The surface in question belongs to a methyltransferase domain-containing protein from Bowdeniella. It is built mostly from helices and loops, with a little strand, and mixes aromatic, polar and charged side chains.

Here is the target sequence, which may be one domain of the protein: MTEPARWQRITSADPGHSTRYINRFKQLAANGFDLFGEARAADAMLARGSVVVDAGCGPGRISVELAQRSHRVVGLDIDPLFITEGRRVAAEHGVAASVGDDGALEDVPEAGQVAFKQADITQPFGLSVGADLILCAGNVITFLDAPGPAEFLRHAADALAEGGRIIIGFGLTRGYSLAQYEADLAAAGLIVQSRFATWQFEPFTDESDFVVDILARR

The starting design is a 65-residue minibinder: MKEINAFFRTLKDLEEYLKKNVKEGVEEIIEKIKELLKSLDDEKDYVEVKGYKVYAYPNGSFYIR

All structures and outcomes here are computed, and none has been measured in a lab. Each variant is compared with the parent sequence, meaning the best design so far, and mutations are always in the binder.

The first variant makes two loop mutations, R9→K and P58→Y. The starting design has no reliable placement on the target, so neither original residue has contacts to describe. The thing to know about this pair is that it weakens the predicted interaction. The variant cannot be placed either, leaving no structural explanation, and it is dropped.

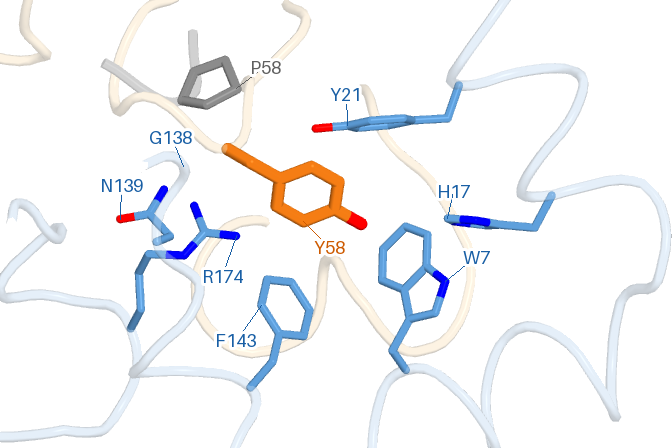
P58→Y near target Y21, G138 and F143, with the old side chain gray, the new one orange and target residues blue. Each close-up shows one of several predicted models, with close polar atoms joined by dashes; the discussion ignores those that don't recur across predictions.

Next come L37→D in the second helix and E43→K in a loop, again with no known contacts beforehand. Under these mutations, predicted affinity moves downward, and neither is kept. The placement stays uncertain. Aspartate is generally a poor helix former, but blaming it would be a guess.

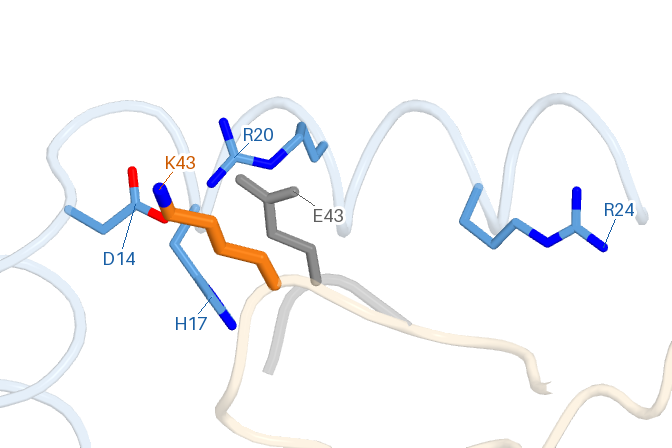
E43→K with target D14, H17, R20 and R24.

R65→K changes the binder's last residue, in the fourth strand, which has no assignable partner. As far as predicted binding goes, it is neutral. The swap preserves the positive charge and leaves the docking unresolved, and the parent sequence stands.

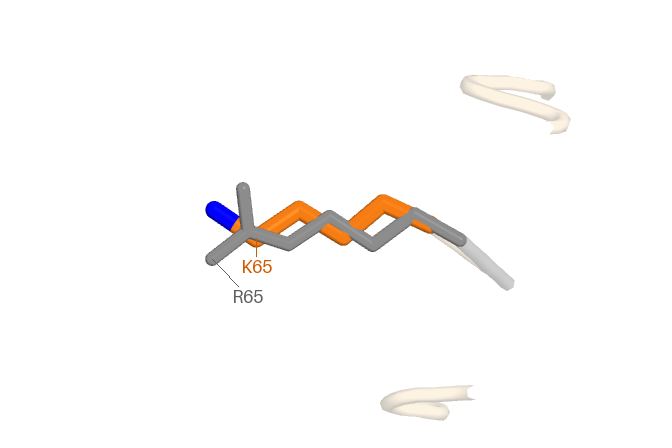
R65→K, with no target residue close enough to be drawn.

L40→I moves the branch point of a hydrophobic loop residue whose contacts are unknown at this stage. This mutation leaves the modelled interaction essentially alone. No dependable binding mode emerges, and leucine stays.

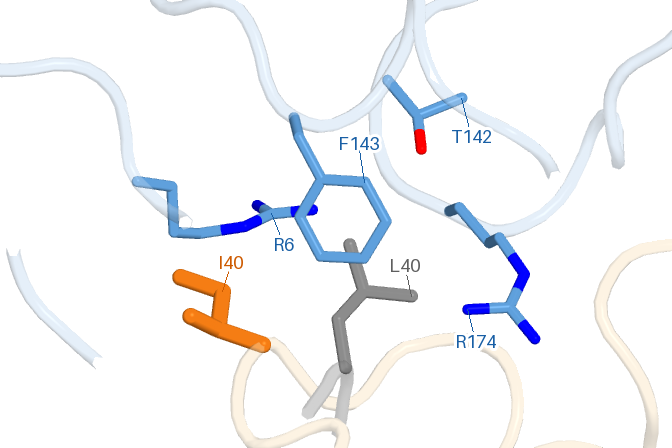
L40→I with target R6, T142, F143 and R174.

R9→E, D41→E and E43→N alter three loop residues, still without established partners. Under this combination, computed affinity moves downward. With neither design reliably docked, contacts cannot explain the loss, and the starting design remains the parent sequence.

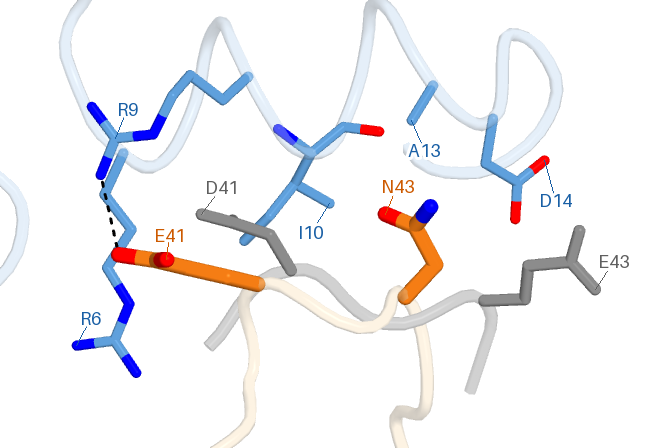
E43→N and D41→E near target R6, I10 and D14, with the old binder laid onto the new pose.

The next variant combines D42→T and P58→D, both in loops, with R65→K. None of the old residues has a defined contact. As far as predicted binding goes, the set is strongly beneficial, and it becomes the parent sequence. The binder now has a credible placement. Its T42 hydrogen bonds to target H17 and rests against target F143, while its D58 hydrogen bonds to target Y21 and meets target G138, despite the like charge of target E38 nearby.

Binder K65 makes no consistent contact and was neutral alone, so the loop mutations are the likelier cause, though they cannot be separated. Threonine's hydroxyl and methyl groups plausibly suit a spot that is part polar and part aromatic.

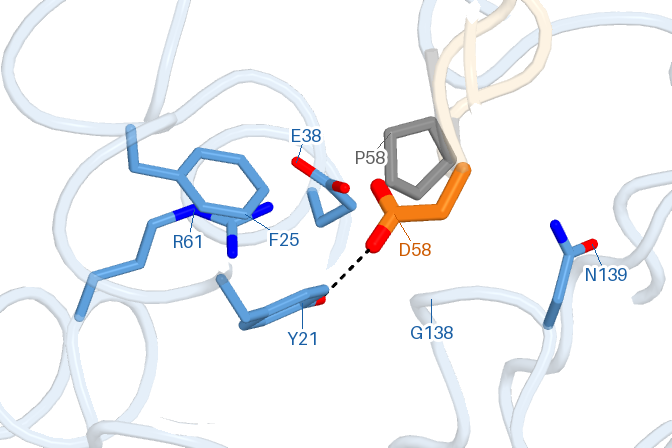
P58→D with target Y21, E38, R61 and G138.

N59→E replaces a loop residue lying against target F33, and S61→L replaces a fourth-strand residue that grazes the same ring. The thing to know about these mutations is that they weaken the predicted interaction, so they are discarded. The placement becomes uncertain again. One possibility is that another carboxylate beside binder D58 is unwelcome near target D34 and E38.

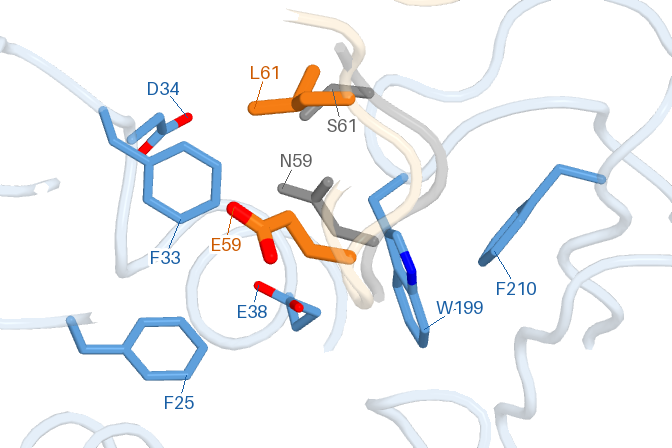
N59→E and S61→L near target F33, D34 and E38, with the variant laid onto the earlier design's pose.

L11→E, in the first helix, comes with K38→R, in the second. The old residues only brush target D209 and T173, respectively. Under this pair, predicted affinity moves sharply downward, and the parent sequence is retained. No reliable docking survives. Repulsion between the new glutamate and target D209 is a reasonable suspect, although the arginine could contribute.

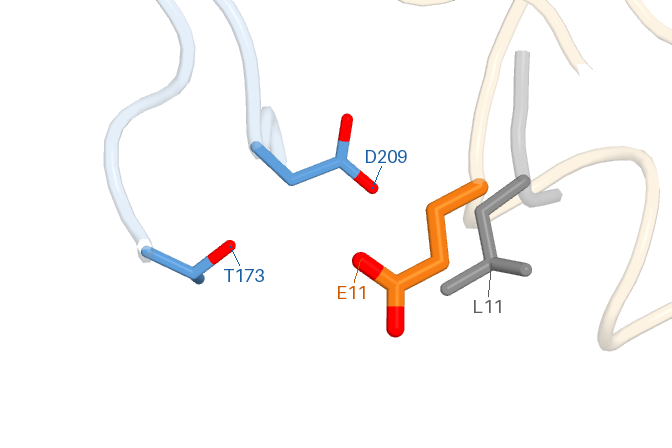
L11→E with target T173 and D209.

L37→M and K38→S change neighbors in the second helix. The leucine lightly contacts target T173, R174 and D209, and the lysine just reaches T173. For modelled binding, the pair is beneficial, and both are carried forward. Binder M37 packs against target D209 and hydrogen bonds through its backbone to target T173, while binder S38 bonds to the backbone of that same threonine. Elsewhere, binder E43 gains packing and a salt bridge with target R24, suggesting that the whole binder seats a little differently.

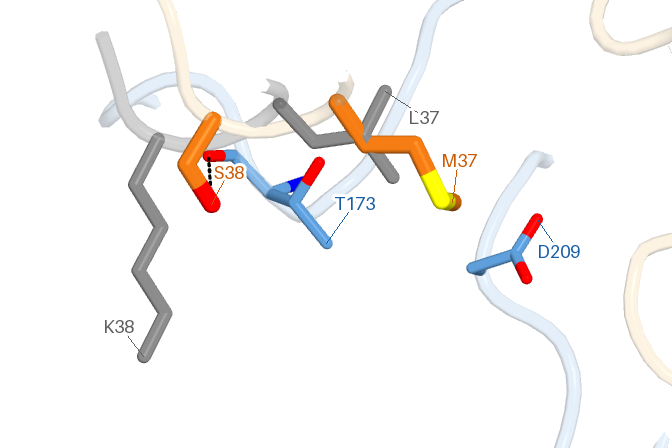
L37→M and K38→S with target T173 and D209.

R9→P and L11→A follow. Binder R9 lies against target Q200 and E202 and forms a salt bridge with the latter, while L11 skims target D209. The thing to know here is that the mutations greatly weaken the predicted interaction, and they are dropped. The variant has no dependable placement. Losing the salt bridge and constraining the loop with proline could both matter, but the alanine's share is unknown.

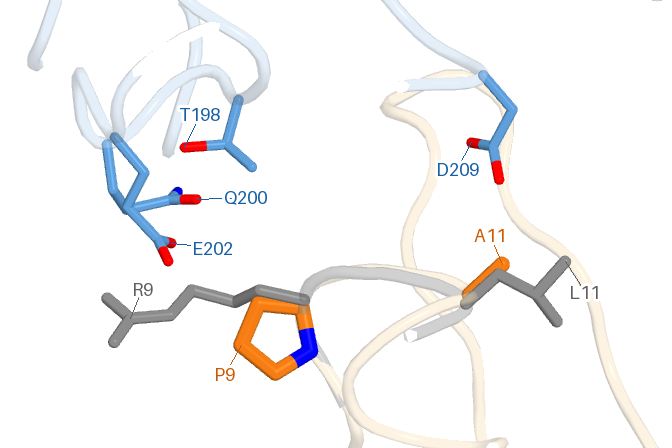
R9→P and L11→A near target Q200, E202 and D209, with the variant laid onto the earlier design's pose.

Another variant carries F7→H, K12→R and N59→K. Binder F7, in the first strand, covers target G32 and F33; K12, in the first helix, pairs with target E207; and N59 also contacts target F33. Under these mutations, expected affinity falls steeply, and none is kept. The docking becomes unreliable. Disturbing two partners of target F33 at once may be responsible, though no single mutation is isolated.

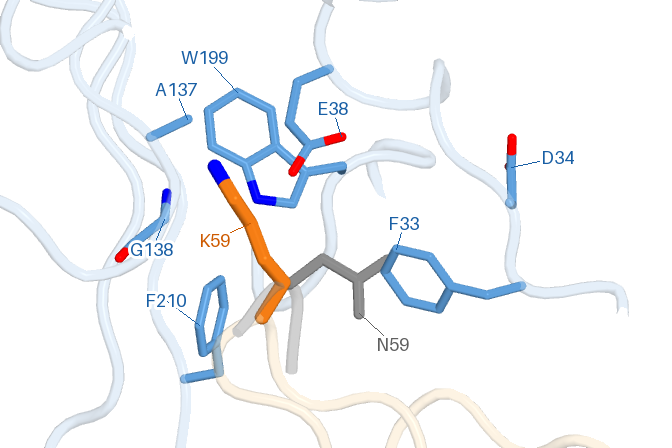
N59→K near target F33, D34 and E38, with the variant laid onto the earlier design's pose.

D45→A removes a loop carboxylate that forms a salt bridge with target R24. As far as predicted binding goes, this is severely detrimental, and aspartate stays. The alanine variant cannot be placed with confidence. Since nothing else is mutated, the charge pair looks like an important anchor.

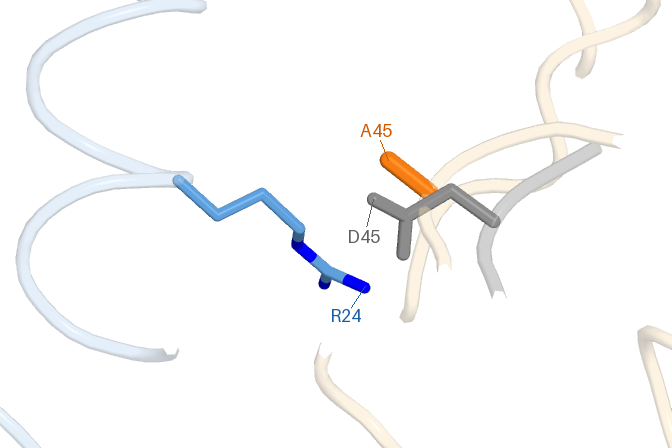
D45→A with target R24.

I33→V and M37→T in the second helix are tried with D45→N. Binder I33 has no regular target contact, M37 engages target T173 and D209, and D45 pairs with target R24. Together, the mutations weaken the modelled interaction and are set aside. Binder V33 remains out of contact, T37 only grazes target T173 and R174, and N45 touches target R24 without a salt bridge. Binder E43 also loses target R24, and binder N59 loses target F33. The missing charge and the shorter, branched residue at 37 may both loosen the fit.

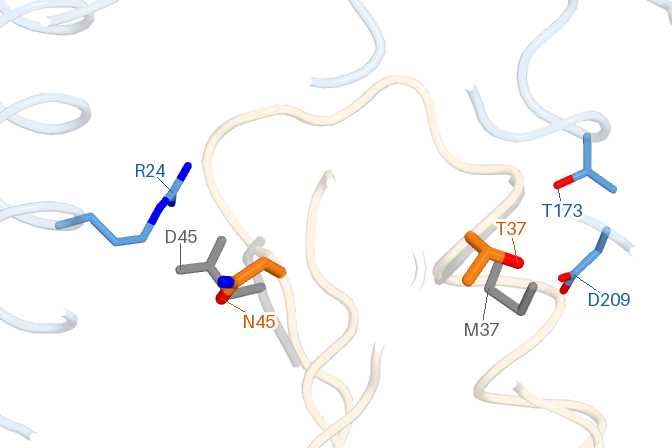
M37→T and D45→N with target R24, T173 and D209.

L11→F, T42→P and Y57→H come next. Binder L11 is in slight contact with target D209. Binder T42 now packs against target W7 and F143 and hydrogen bonds to target H17 and, through its backbone, R24. Binder Y57, in the third strand, rests on target L28 and F33. Under this set, predicted affinity hardly moves, so the parent sequence is unchanged.

Binder F11 still only brushes target D209, and H57 keeps target F33 but loses L28. Binder P42 gives up the hydrogen bonds and nestles against target W7, I10 and F143. Nonpolar packing may compensate there, though opposing effects among the mutations could also cancel.

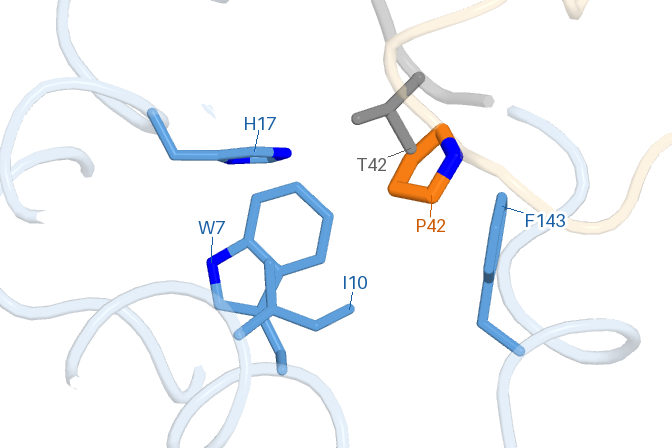
T42→P with target W7, I10, H17 and F143.

L11→R, on its own, replaces the same leucine at the edge of target D209. As far as computed binding goes, it is beneficial, and it joins the parent sequence. The arginine packs against target D209, forms a salt bridge with it and hydrogen bonds to the backbone of target E207. Charge complementarity is the likely reason, consistent with the lack of any gain in variants carrying glutamate, alanine or phenylalanine here.

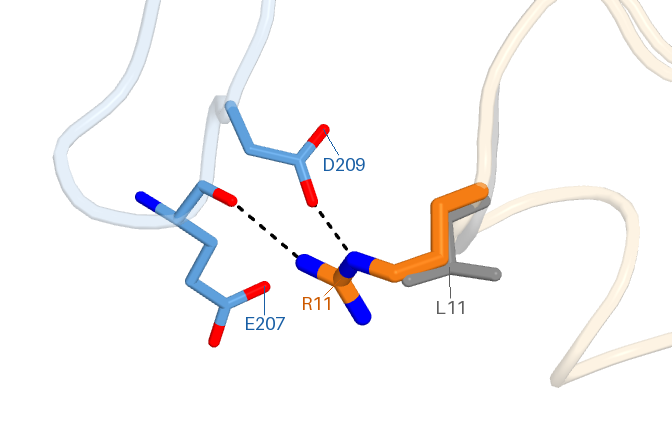
L11→R with target E207 and D209.

E43→A trims a loop residue that forms salt bridges with target R20 and R24 and lies against target H17 and R24, close to the like charge of target D14. The thing to know about this mutation is that it weakens the predicted interaction, so glutamate stays. Alanine scarcely reaches target H17, and binder T42 loses its contact with target W7. The salt bridges and packing apparently outweigh any repulsion from target D14.

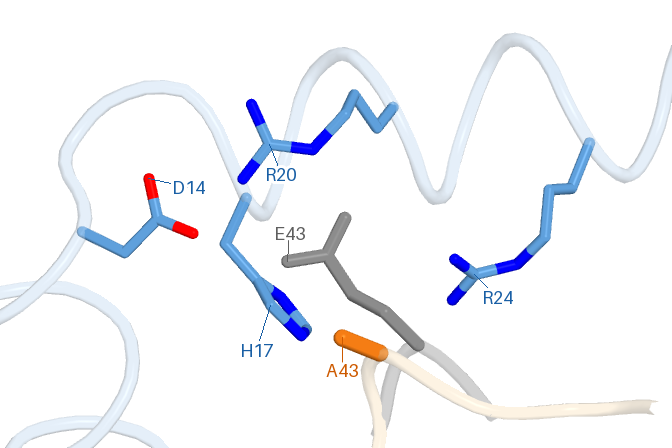
E43→A with target D14, H17, R20 and R24.

S38→W puts a large aromatic residue in the second helix, where serine now makes only light contact with target T173. Under this mutation, predicted affinity moves far downward, and it is rejected. Tryptophan does pack against target T173, so the contacts alone do not explain the loss. Its bulk may interfere with how the helix sits.

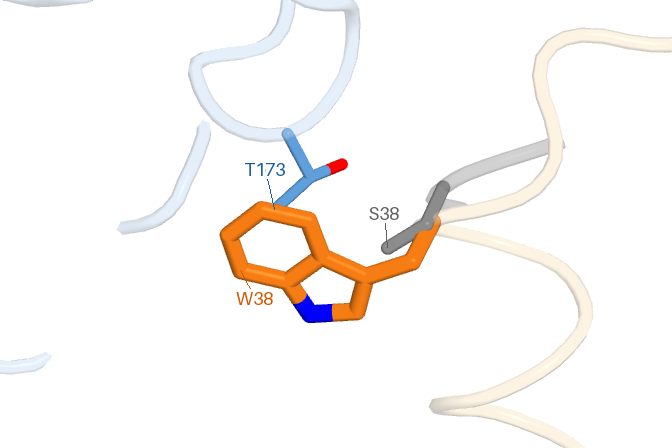
S38→W with target T173.

The best design overall carries L11→R, L37→M, K38→S, D42→T, P58→D and R65→K. It has a confidently modelled interface and is predicted to bind far better than the start.

Its sequence is: MKEINAFFRTRKDLEEYLKKNVKEGVEEIIEKIKELMSSLDTEKDYVEVKGYKVYAYDNGSFYIK

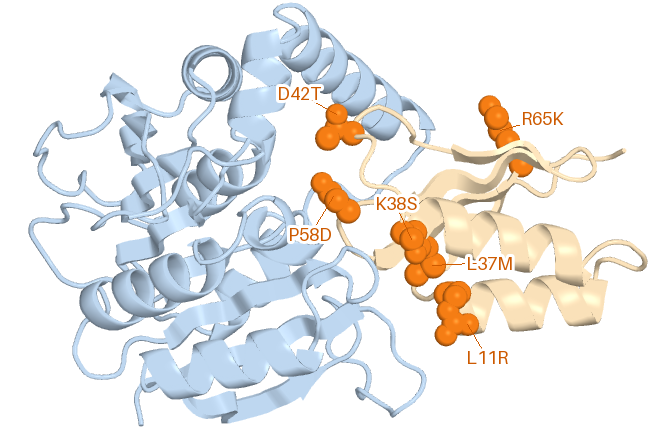
The whole final complex, with the target pale blue, the binder pale orange and side chains that differ from the start as orange spheres.

For this target, the predictions favor a binder that matches two oppositely charged patches. Acidic side chains at binder positions 43 and 45 meet target R24, with 43 also reaching R20, and arginine at 11 meets target D209. Each of these has support from a single mutation. Binder R9 and K12 add positive charge opposite target E202 and E207, though their individual contributions are untested.

Around those charges, the models favor methionine at 37 with a small serine at 38 beside target T173, and threonine at 42 together with aspartate at 58. Position 42 seems to suit a compact residue against target W7 and F143, with proline tolerated in one combination. Binder F7, Y57 and N59 supply two aromatic rings and an amide around target F33. The predictions argue most directly against stripping the carboxylate from 43 or 45 and against tryptophan at 38. More tentatively, they discourage an acid at 11, proline at 9 and charged replacements at 59.